Mutating a nanobody against a Rieske protein

The target is a Rieske (2Fe-2S) protein from Planctomycetota.

Target sequence: MAAVNLIEATAVPTGQAAEVVANGRIFAVFNVDGQFRVIDGICPHAGGPLGKGMLRGNIVTCPWHGWQFNVESGHHCLNQRLCQKTYDSRVENNQVVIDLE

Starting nanobody, numbered sequentially along its chain: QVQLQESGGGLVQAGGSLRLSCAASGRSIINYNMGWYRQAPGKERELVATIMDDGDTDYADSVRGRFTIARDNAKNTVYLQMNSLNPEDTAVYYCNALLLNRESYTFEEYWGQGTQVTVSS

Predicted complex (target, then binder):
């Protein structure tokens, strides 16, 4: 288990999303009213970049085909059995940080 | 630039049916992904059904098999046929139009004003 700095917290203003590559993996980082949510960044439909999606509240829309996910829970908005992996995050020294195995 | 106007809402008994319409103006919806959302009192607005520009449809699990979304591009209109209604379907229903630009990662989104659906037991 290792702490990984994903992105400067100030680089993701409220209501915004960012795509981050770290440790050979792609993450999507979202700022929802000051709460940073982190999920796997690859949409399971066709591989679209969730970190480049449209964020409205807790809902991200993939820019490729418009699939929608709740970024807090990871669940697809129509098919609840589809669930994107989520990561507990924290802010340390202006960095959004997660722990990876 | 796209204006959406929902109609067809009202009061209906449990087990009944309603057909909602969403008439679009200003631009053709042919390249837009269209959707129906609903918001019950005290709850977050939720996605109910989508129909893509290519005609592909998807539905929330709570309405799958009971609701059908359809588009008529020639009439610039989207429909939601709601069958086997139950009181949990009571909400304001909103039409949404979304245009995706995959190269620029930009979105054009438009909402209707909503139409009330009330299902009595």
């Amino acid at each position: 288990m290792a702490a990984v700095n994903l992105i400067e917290a100030t680089a993701v203003p409220t209501g915004q999303a960012a795509e981050v590559v770290a440790n050979g993996r792609i993450f999507a980082v979202f700022n929802v009213d000051g709460q940073f949510r982190v999920i796997d960044g690859i949409c399971p439909h066709a591989g679209g970049p969730l970190g480049k999606g449209m964020l409205r509240g807790n809902i991200v829309t993939c820019p490729w085909h418009g699939w929608q996910f709740n970024v807090e829970s990871g669940h697809h908005c129509l098919n609840q059995r589809l669930c994107q992996k989520t990561y507990d995050s924290r802010v340390e020294n202006n960095q959004v940080v997660i722990d990876l195995e | 630039q796209v204006q959406l106007q929902e109609s067809g809402g009202g009061l209906v008994q449990a087990g009944g049916s309603l057909r909602l319409s969403c008439a679009a103006s200003g631009r053709s919806i042919i390249n837009y992904n269209m959707g129906w959302y609903r918001q019950a009192p005290g709850k977050e607005r939720e996605l109910v059904a989508t129909i893509m520009d290519d005609g592909d449809t998807d539905y929330a699990d709570s309405v799958r098999g009971r609701f059908t979304i359809a588009r008529d591009n020639a009439k610039n209109t989207v429909y939601l046929q709601m069958n086997s209604l139950n009181p949990e379907d009571t909400a304001v229903y909103y039409c949404n139009a979304l245009l995706l630009n995959r190269e620029s990662y930009t979105f054009e989104e438009y909402w209707g004003q909503g139409t009330q659906v009330t299902v009595s037991s």

All structures and binding outcomes described here are computed predictions, not measurements.

Step 1. The binder mutations Leu98Phe and Glu109Thr, both in CDR3, make predicted binding much weaker. In the starting design, Leu98 rests against target Met54 and Glu109 forms a salt bridge with target Arg56. The variant cannot be placed reliably on the target. A bulkier ring may crowd Met54, and threonine lacks the charge to pair with Arg56, but the two effects cannot be separated. The starting sequence remains the working design.

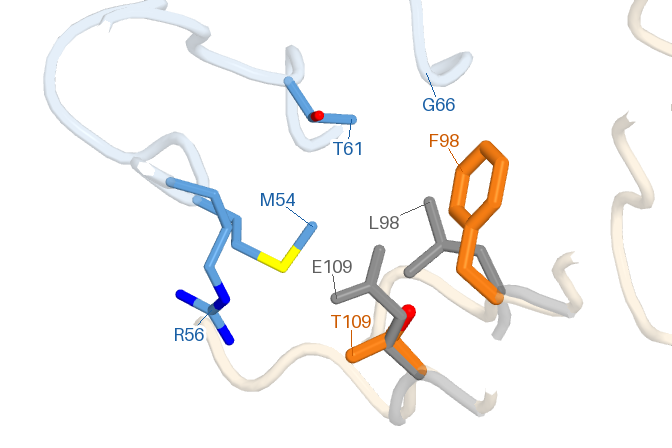
Leu98Phe and Glu109Thr overlaid on the earlier pose, with old side chains gray, new ones orange, and target residues, including Met54 and Arg56, blue. These views use one predicted model apiece and draw its polar contacts as dashes; some don't hold up in repeat predictions, and the text doesn't count them.

Step 2. With Leu98Glu and Phe107Leu, predicted affinity is much lower. The CDR3 ring of Phe107 normally lies against target Gly53, Met54 and Pro63, sharing Met54 with binder Leu98. No dependable complex emerges for the variant. Putting a charge beside this largely nonpolar patch could be costly, as could removing the ring that covers it.

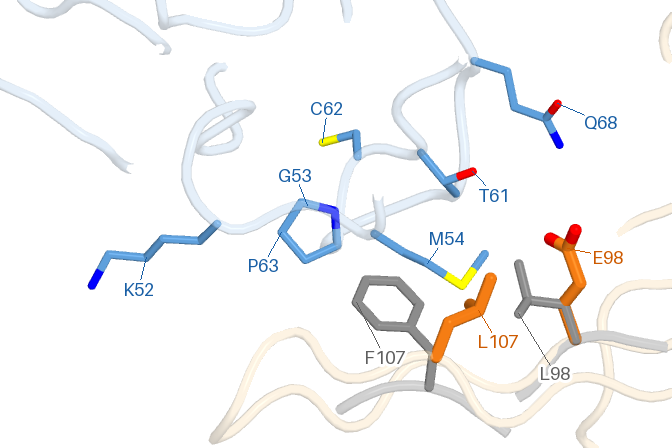
Leu98Glu and Phe107Leu overlaid on the earlier pose, near target Gly53, Met54 and Pro63.

Step 3. Phe107Arg and Glu109Trp together give much weaker predicted binding, and the binder's placement becomes uncertain. The pair trades the ring on target Met54 and Pro63 for a positive charge, and the acid facing target Arg56 for a bulky aromatic group. Either mismatch could explain the loss.

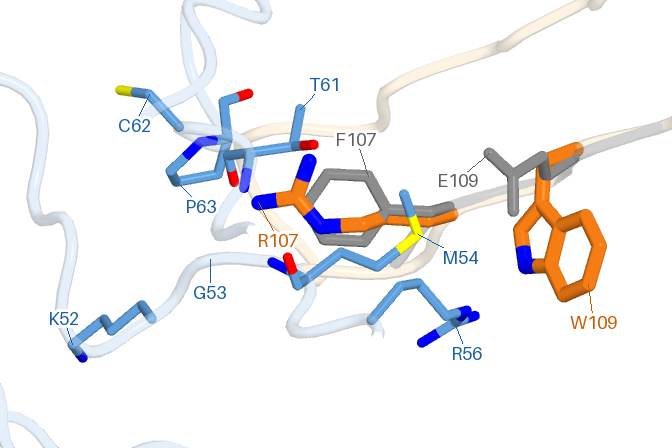
Phe107Arg and Glu109Trp overlaid on the earlier pose, near target Met54, Arg56 and Pro63.

Step 4. In CDR2, Asp58Trp and Tyr59Val lower predicted affinity sharply. Binder Asp58 sits against Leu78 in a target loop, while Tyr59 only grazes that leucine. Tryptophan may be too large for the space, but without a trustworthy model of the variant complex, neither mutation can be singled out.

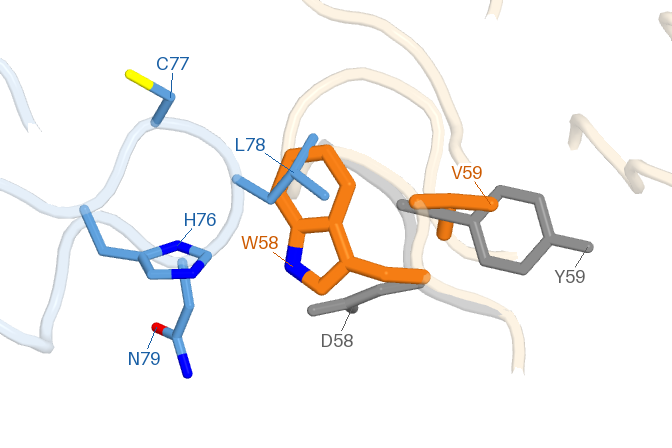
Asp58Trp and Tyr59Val overlaid on the earlier pose, near target Cys77, Leu78 and Asn79.

Step 5. Tyr59Glu makes predicted binding stronger and enters the working design. Like the tyrosine, the glutamate hardly reaches target Leu78, so its own contacts do not explain the gain. Elsewhere, binder Asn33 in CDR1 acquires a hydrogen bond to the backbone of target His65, suggesting an indirect benefit from a small shift in how the binder sits.

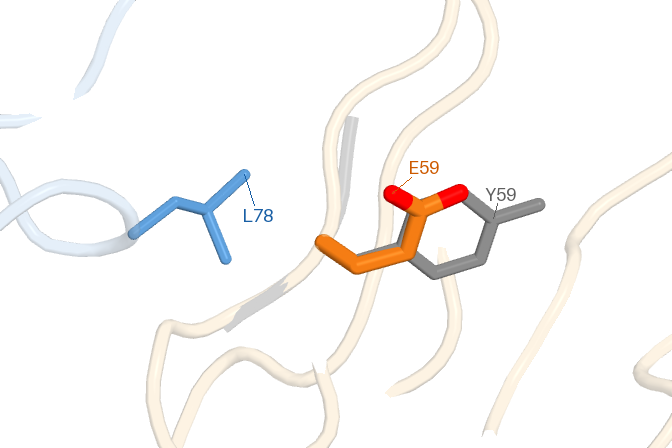
Tyr59Glu beside target Leu78.

Step 6. Predicted affinity is higher with Met52Glu, which is also carried forward. The CDR2 methionine lies against target His65, whereas the glutamate only brushes His65 and Trp67. A polar side chain may suit this spot better, although the contacts offer no clear explanation.

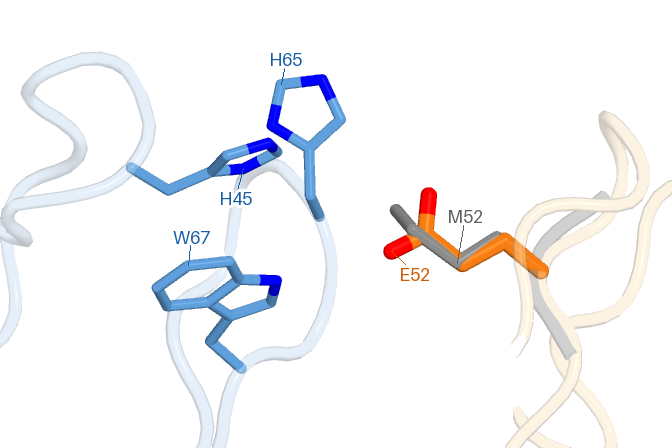
Met52Glu near target His45, His65 and Trp67.

Step 7. Glu108Tyr leaves predicted binding about the same and is not kept. Neither side chain at this CDR3 position holds a steady contact with the target. Nearby, binder Leu100 gains contact with target Pro63, and binder Phe107 with target Thr61, yet the extra packing brings no evident benefit.

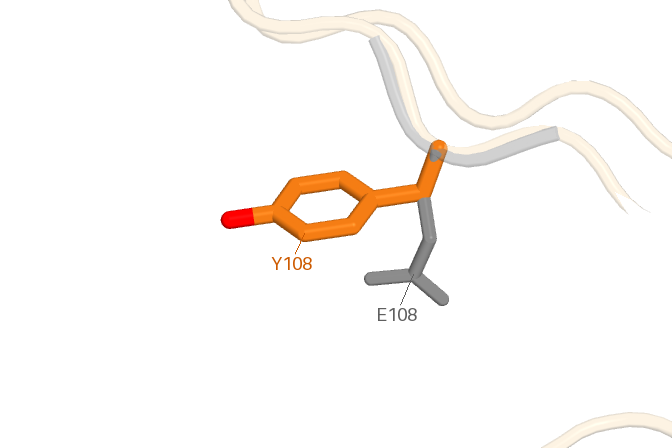
Glu108Tyr, with no target residue close enough to be drawn.

Step 8. The single mutation Asn33Ser makes predicted affinity much lower. Asparagine hydrogen-bonds to the backbone of target His65, while serine makes no lasting target contact. Serine is also polar but is shorter, so it probably cannot span the gap. Since nothing else is mutated, the result points to this bond as an important anchor.

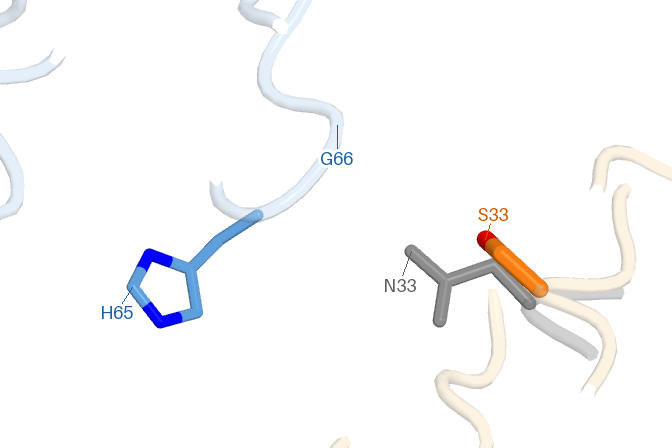
Asn33Ser near target His65 and Gly66.

Step 9. Phe107Val weakens predicted binding. Valine still meets target Met54 and Pro63 but no longer reaches Gly53, and binder Arg64 loses a hydrogen bond to the backbone of target Leu78. New packing of binder Leu47, Leu100 and Glu109 against target Cys77, Pro63 and Met54, respectively, does not compensate. Being hydrophobic seems insufficient at position 107, where the breadth of the ring probably matters too.

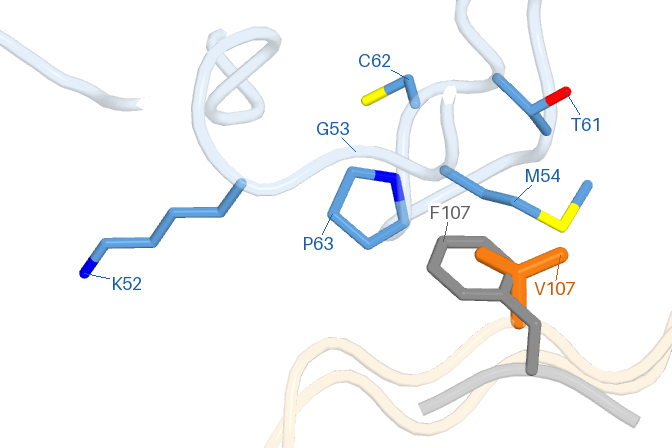
Phe107Val near target Gly53, Met54 and Pro63.

Step 10. Combining Glu59Arg with Phe107Tyr gives lower predicted affinity. Arginine, like glutamate, only skims target Leu78. Tyrosine keeps the contact with target Met54 but gives up Gly53 and Pro63, and binder Thr50 and Arg64 both let go of Leu78. The poorer fit of the ring is a plausible cause, though the charge reversal may contribute.

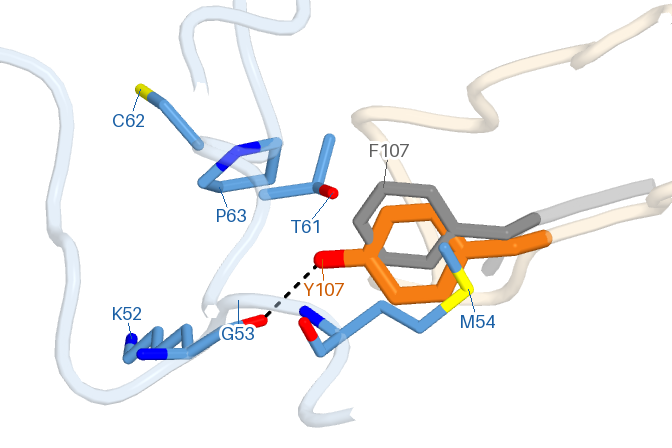
Phe107Tyr near target Gly53, Met54 and Pro63.

Step 11. Tyr105Asn and Phe107Arg leave predicted binding far weaker, with no reliable bound arrangement. In the working design, Tyr105 lies against target Pro49, Lys52 and Pro63, and Phe107 covers the adjoining surface. Aromatic rings pack well against proline, so replacing both with polar side chains probably strips away much of the grip of CDR3.

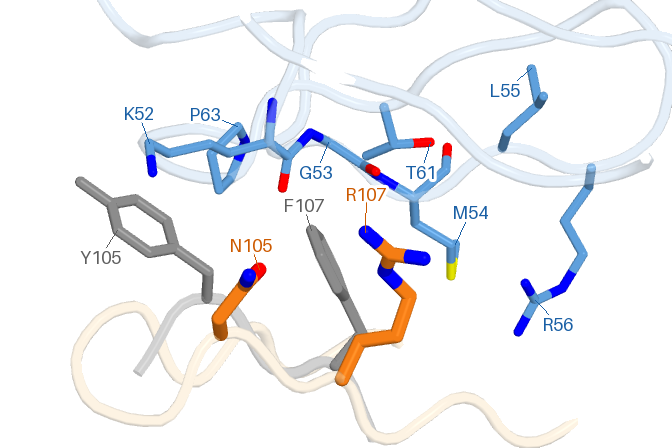
Tyr105Asn and Phe107Arg overlaid on the earlier pose, near target Lys52, Met54 and Pro63.

Step 12. For Glu59Met with Leu100His, predicted affinity is much lower. Position 59 stays at the fringe of target Leu78. Where binder Leu100 leans on target His65, the new histidine instead contacts target Pro63 and hydrogen-bonds to its backbone. The bond from binder Arg64 to Leu78 also disappears. A new hydrogen bond evidently need not repay what is lost, though either mutation could be responsible.

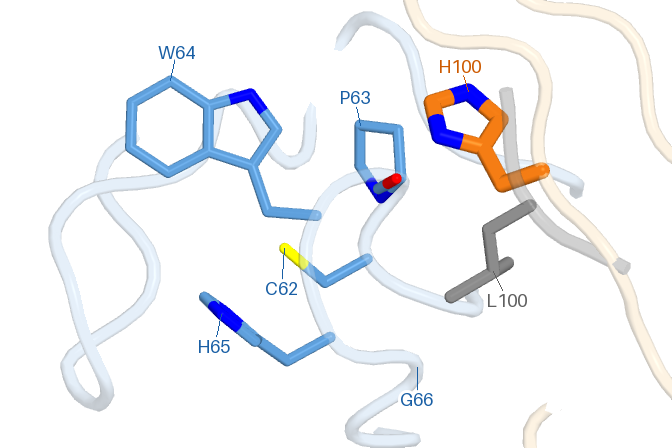
Leu100His near target Pro63, Trp64 and His65.

Step 13. Phe107Tyr on its own makes predicted binding weaker. As in step 10, the ring holds target Met54 but loses Gly53 and Pro63, so this mutation is enough to do harm without Glu59Arg. The added hydroxyl may lack room or a polar partner, displacing the ring.

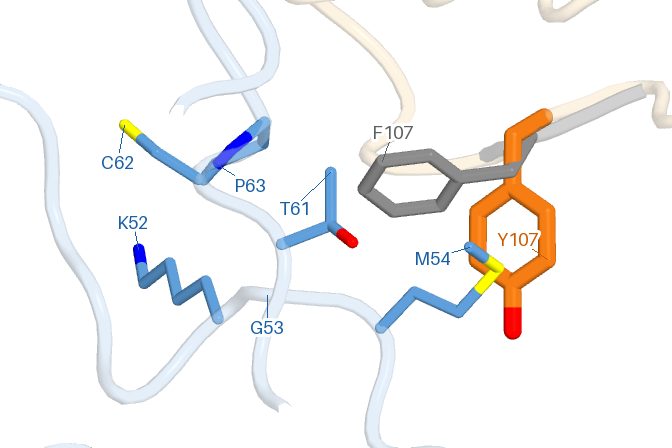
Phe107Tyr with target residues including Gly53, Met54 and Pro63.

Step 14. Asp56Ile in CDR2 and Ser104Gly in CDR3 leave predicted affinity essentially unchanged and are not adopted. Neither position engages the target consistently, before or after. Binder Thr50 and Arg64 lose their contacts with target Leu78 at no apparent cost, which cautions against blaming those same losses for earlier declines.

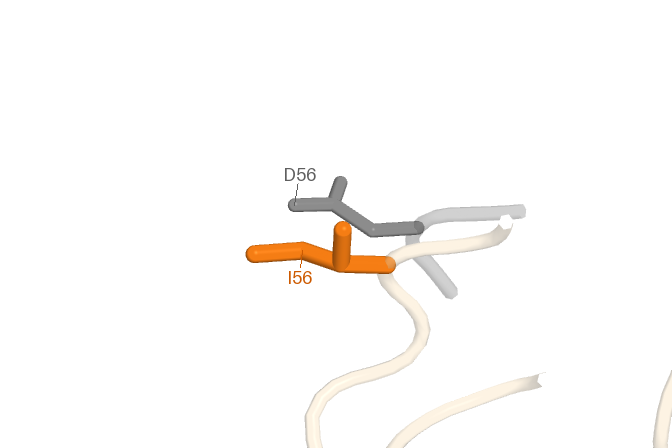
Asp56Ile, with no target residue near enough to appear.

Step 15. With Arg102Asn, predicted binding is about level, and the working design keeps its arginine. Both side chains rest against target Trp64. This CDR3 contact therefore seems to need neither a positive charge nor a long side chain.

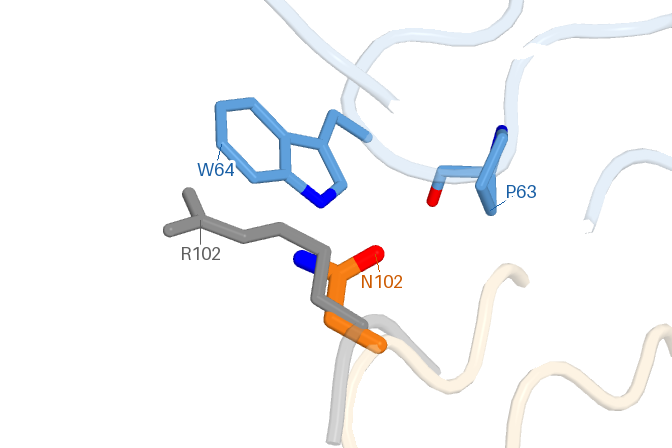
Arg102Asn beside target Pro63 and Trp64.

Step 16. Asp58Asn and Phe107Trp lower predicted affinity. Asparagine preserves the aspartate's contact with target Leu78. Tryptophan reaches target Gly53 and Met54 but misses Pro63, perhaps because the larger ring must sit differently. That makes position 107 the likelier cause, although removing the charge at 58 is not tested alone.

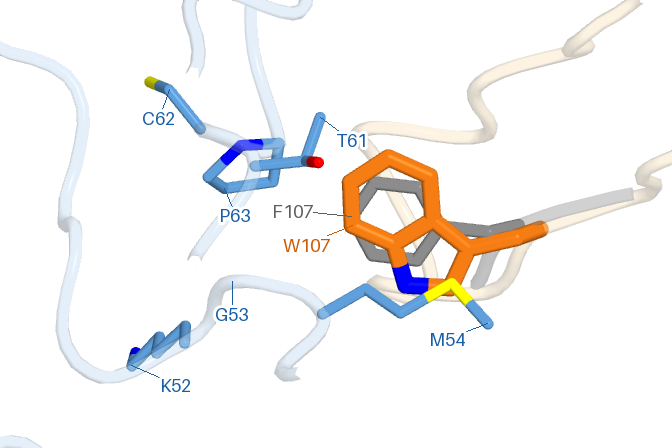
Phe107Trp near target Gly53, Met54 and Pro63.

Step 17. Asp53Ser and Thr57Ala make predicted binding stronger, and both join the working design. Neither CDR2 position has a persistent target contact in either form, so the contacts do not explain the gain. An effect on loop shape or local charge is possible, but neither mutation can be credited individually.

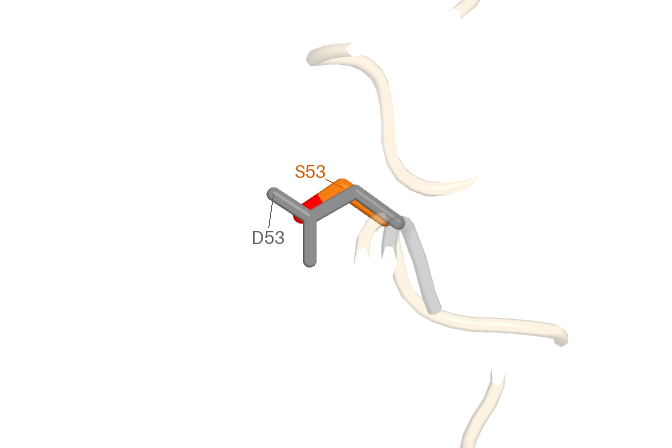
Asp53Ser, with no target residue within drawing range.

The best design overall carries Met52Glu, Asp53Ser, Thr57Ala and Tyr59Glu. Its predicted affinity is much higher than that of the starting nanobody, and its interface is modelled with confidence.

Final sequence: QVQLQESGGGLVQAGGSLRLSCAASGRSIINYNMGWYRQAPGKERELVATIESDGDADEADSVRGRFTIARDNAKNTVYLQMNSLNPEDTAVYYCNALLLNRESYTFEEYWGQGTQVTVSS

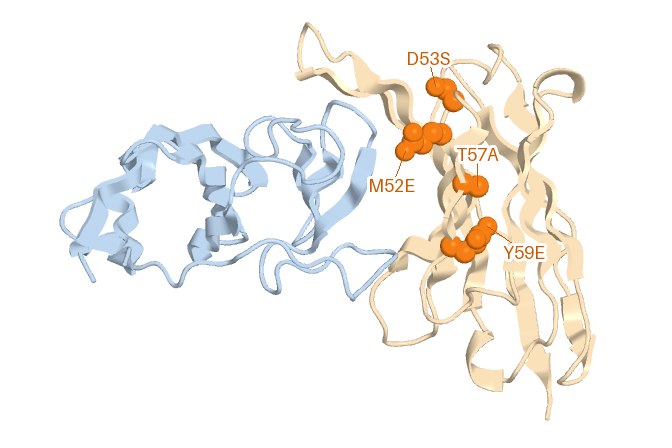
The whole final complex, with the target pale blue, the binder pale orange, and side chains that differ from the start as orange spheres.

Against this target, the predictions favor a CDR3 that covers the surface around target Met54 and Pro63 with nonpolar and aromatic side chains. The clearest preference is for phenylalanine at binder position 107, where valine and tyrosine each weaken predicted binding. Binder Leu98 on Met54, Tyr105 on target Pro49, Lys52 and Pro63, Leu100 on target His65, and the acidic Glu109 opposite target Arg56 also look worth keeping, though their mutations occur only in pairs. Binder position 102 accepts arginine or asparagine against target Trp64.

Outside CDR3, the predictions favor asparagine at binder position 33, which reaches the backbone of target His65. The modelled framework contributes too: Tyr37 hydrogen-bonds to target Gln68, and Asp61 to the backbone of target Leu78 and Gln80. Binder Leu47, Thr50, Asp58 and Ala60 surround Leu78, and Arg64 bonds to its backbone, although the Thr50 and Arg64 contacts appear dispensable.

The changes to avoid are resizing the ring at binder position 107, shortening Asn33 and, less certainly, putting charges on the nonpolar patch or great bulk at position 58. The predicted gains all come from CDR2 positions that end up touching the target lightly or not at all: glutamates at 52 and 59, and serine at 53 paired with alanine at 57.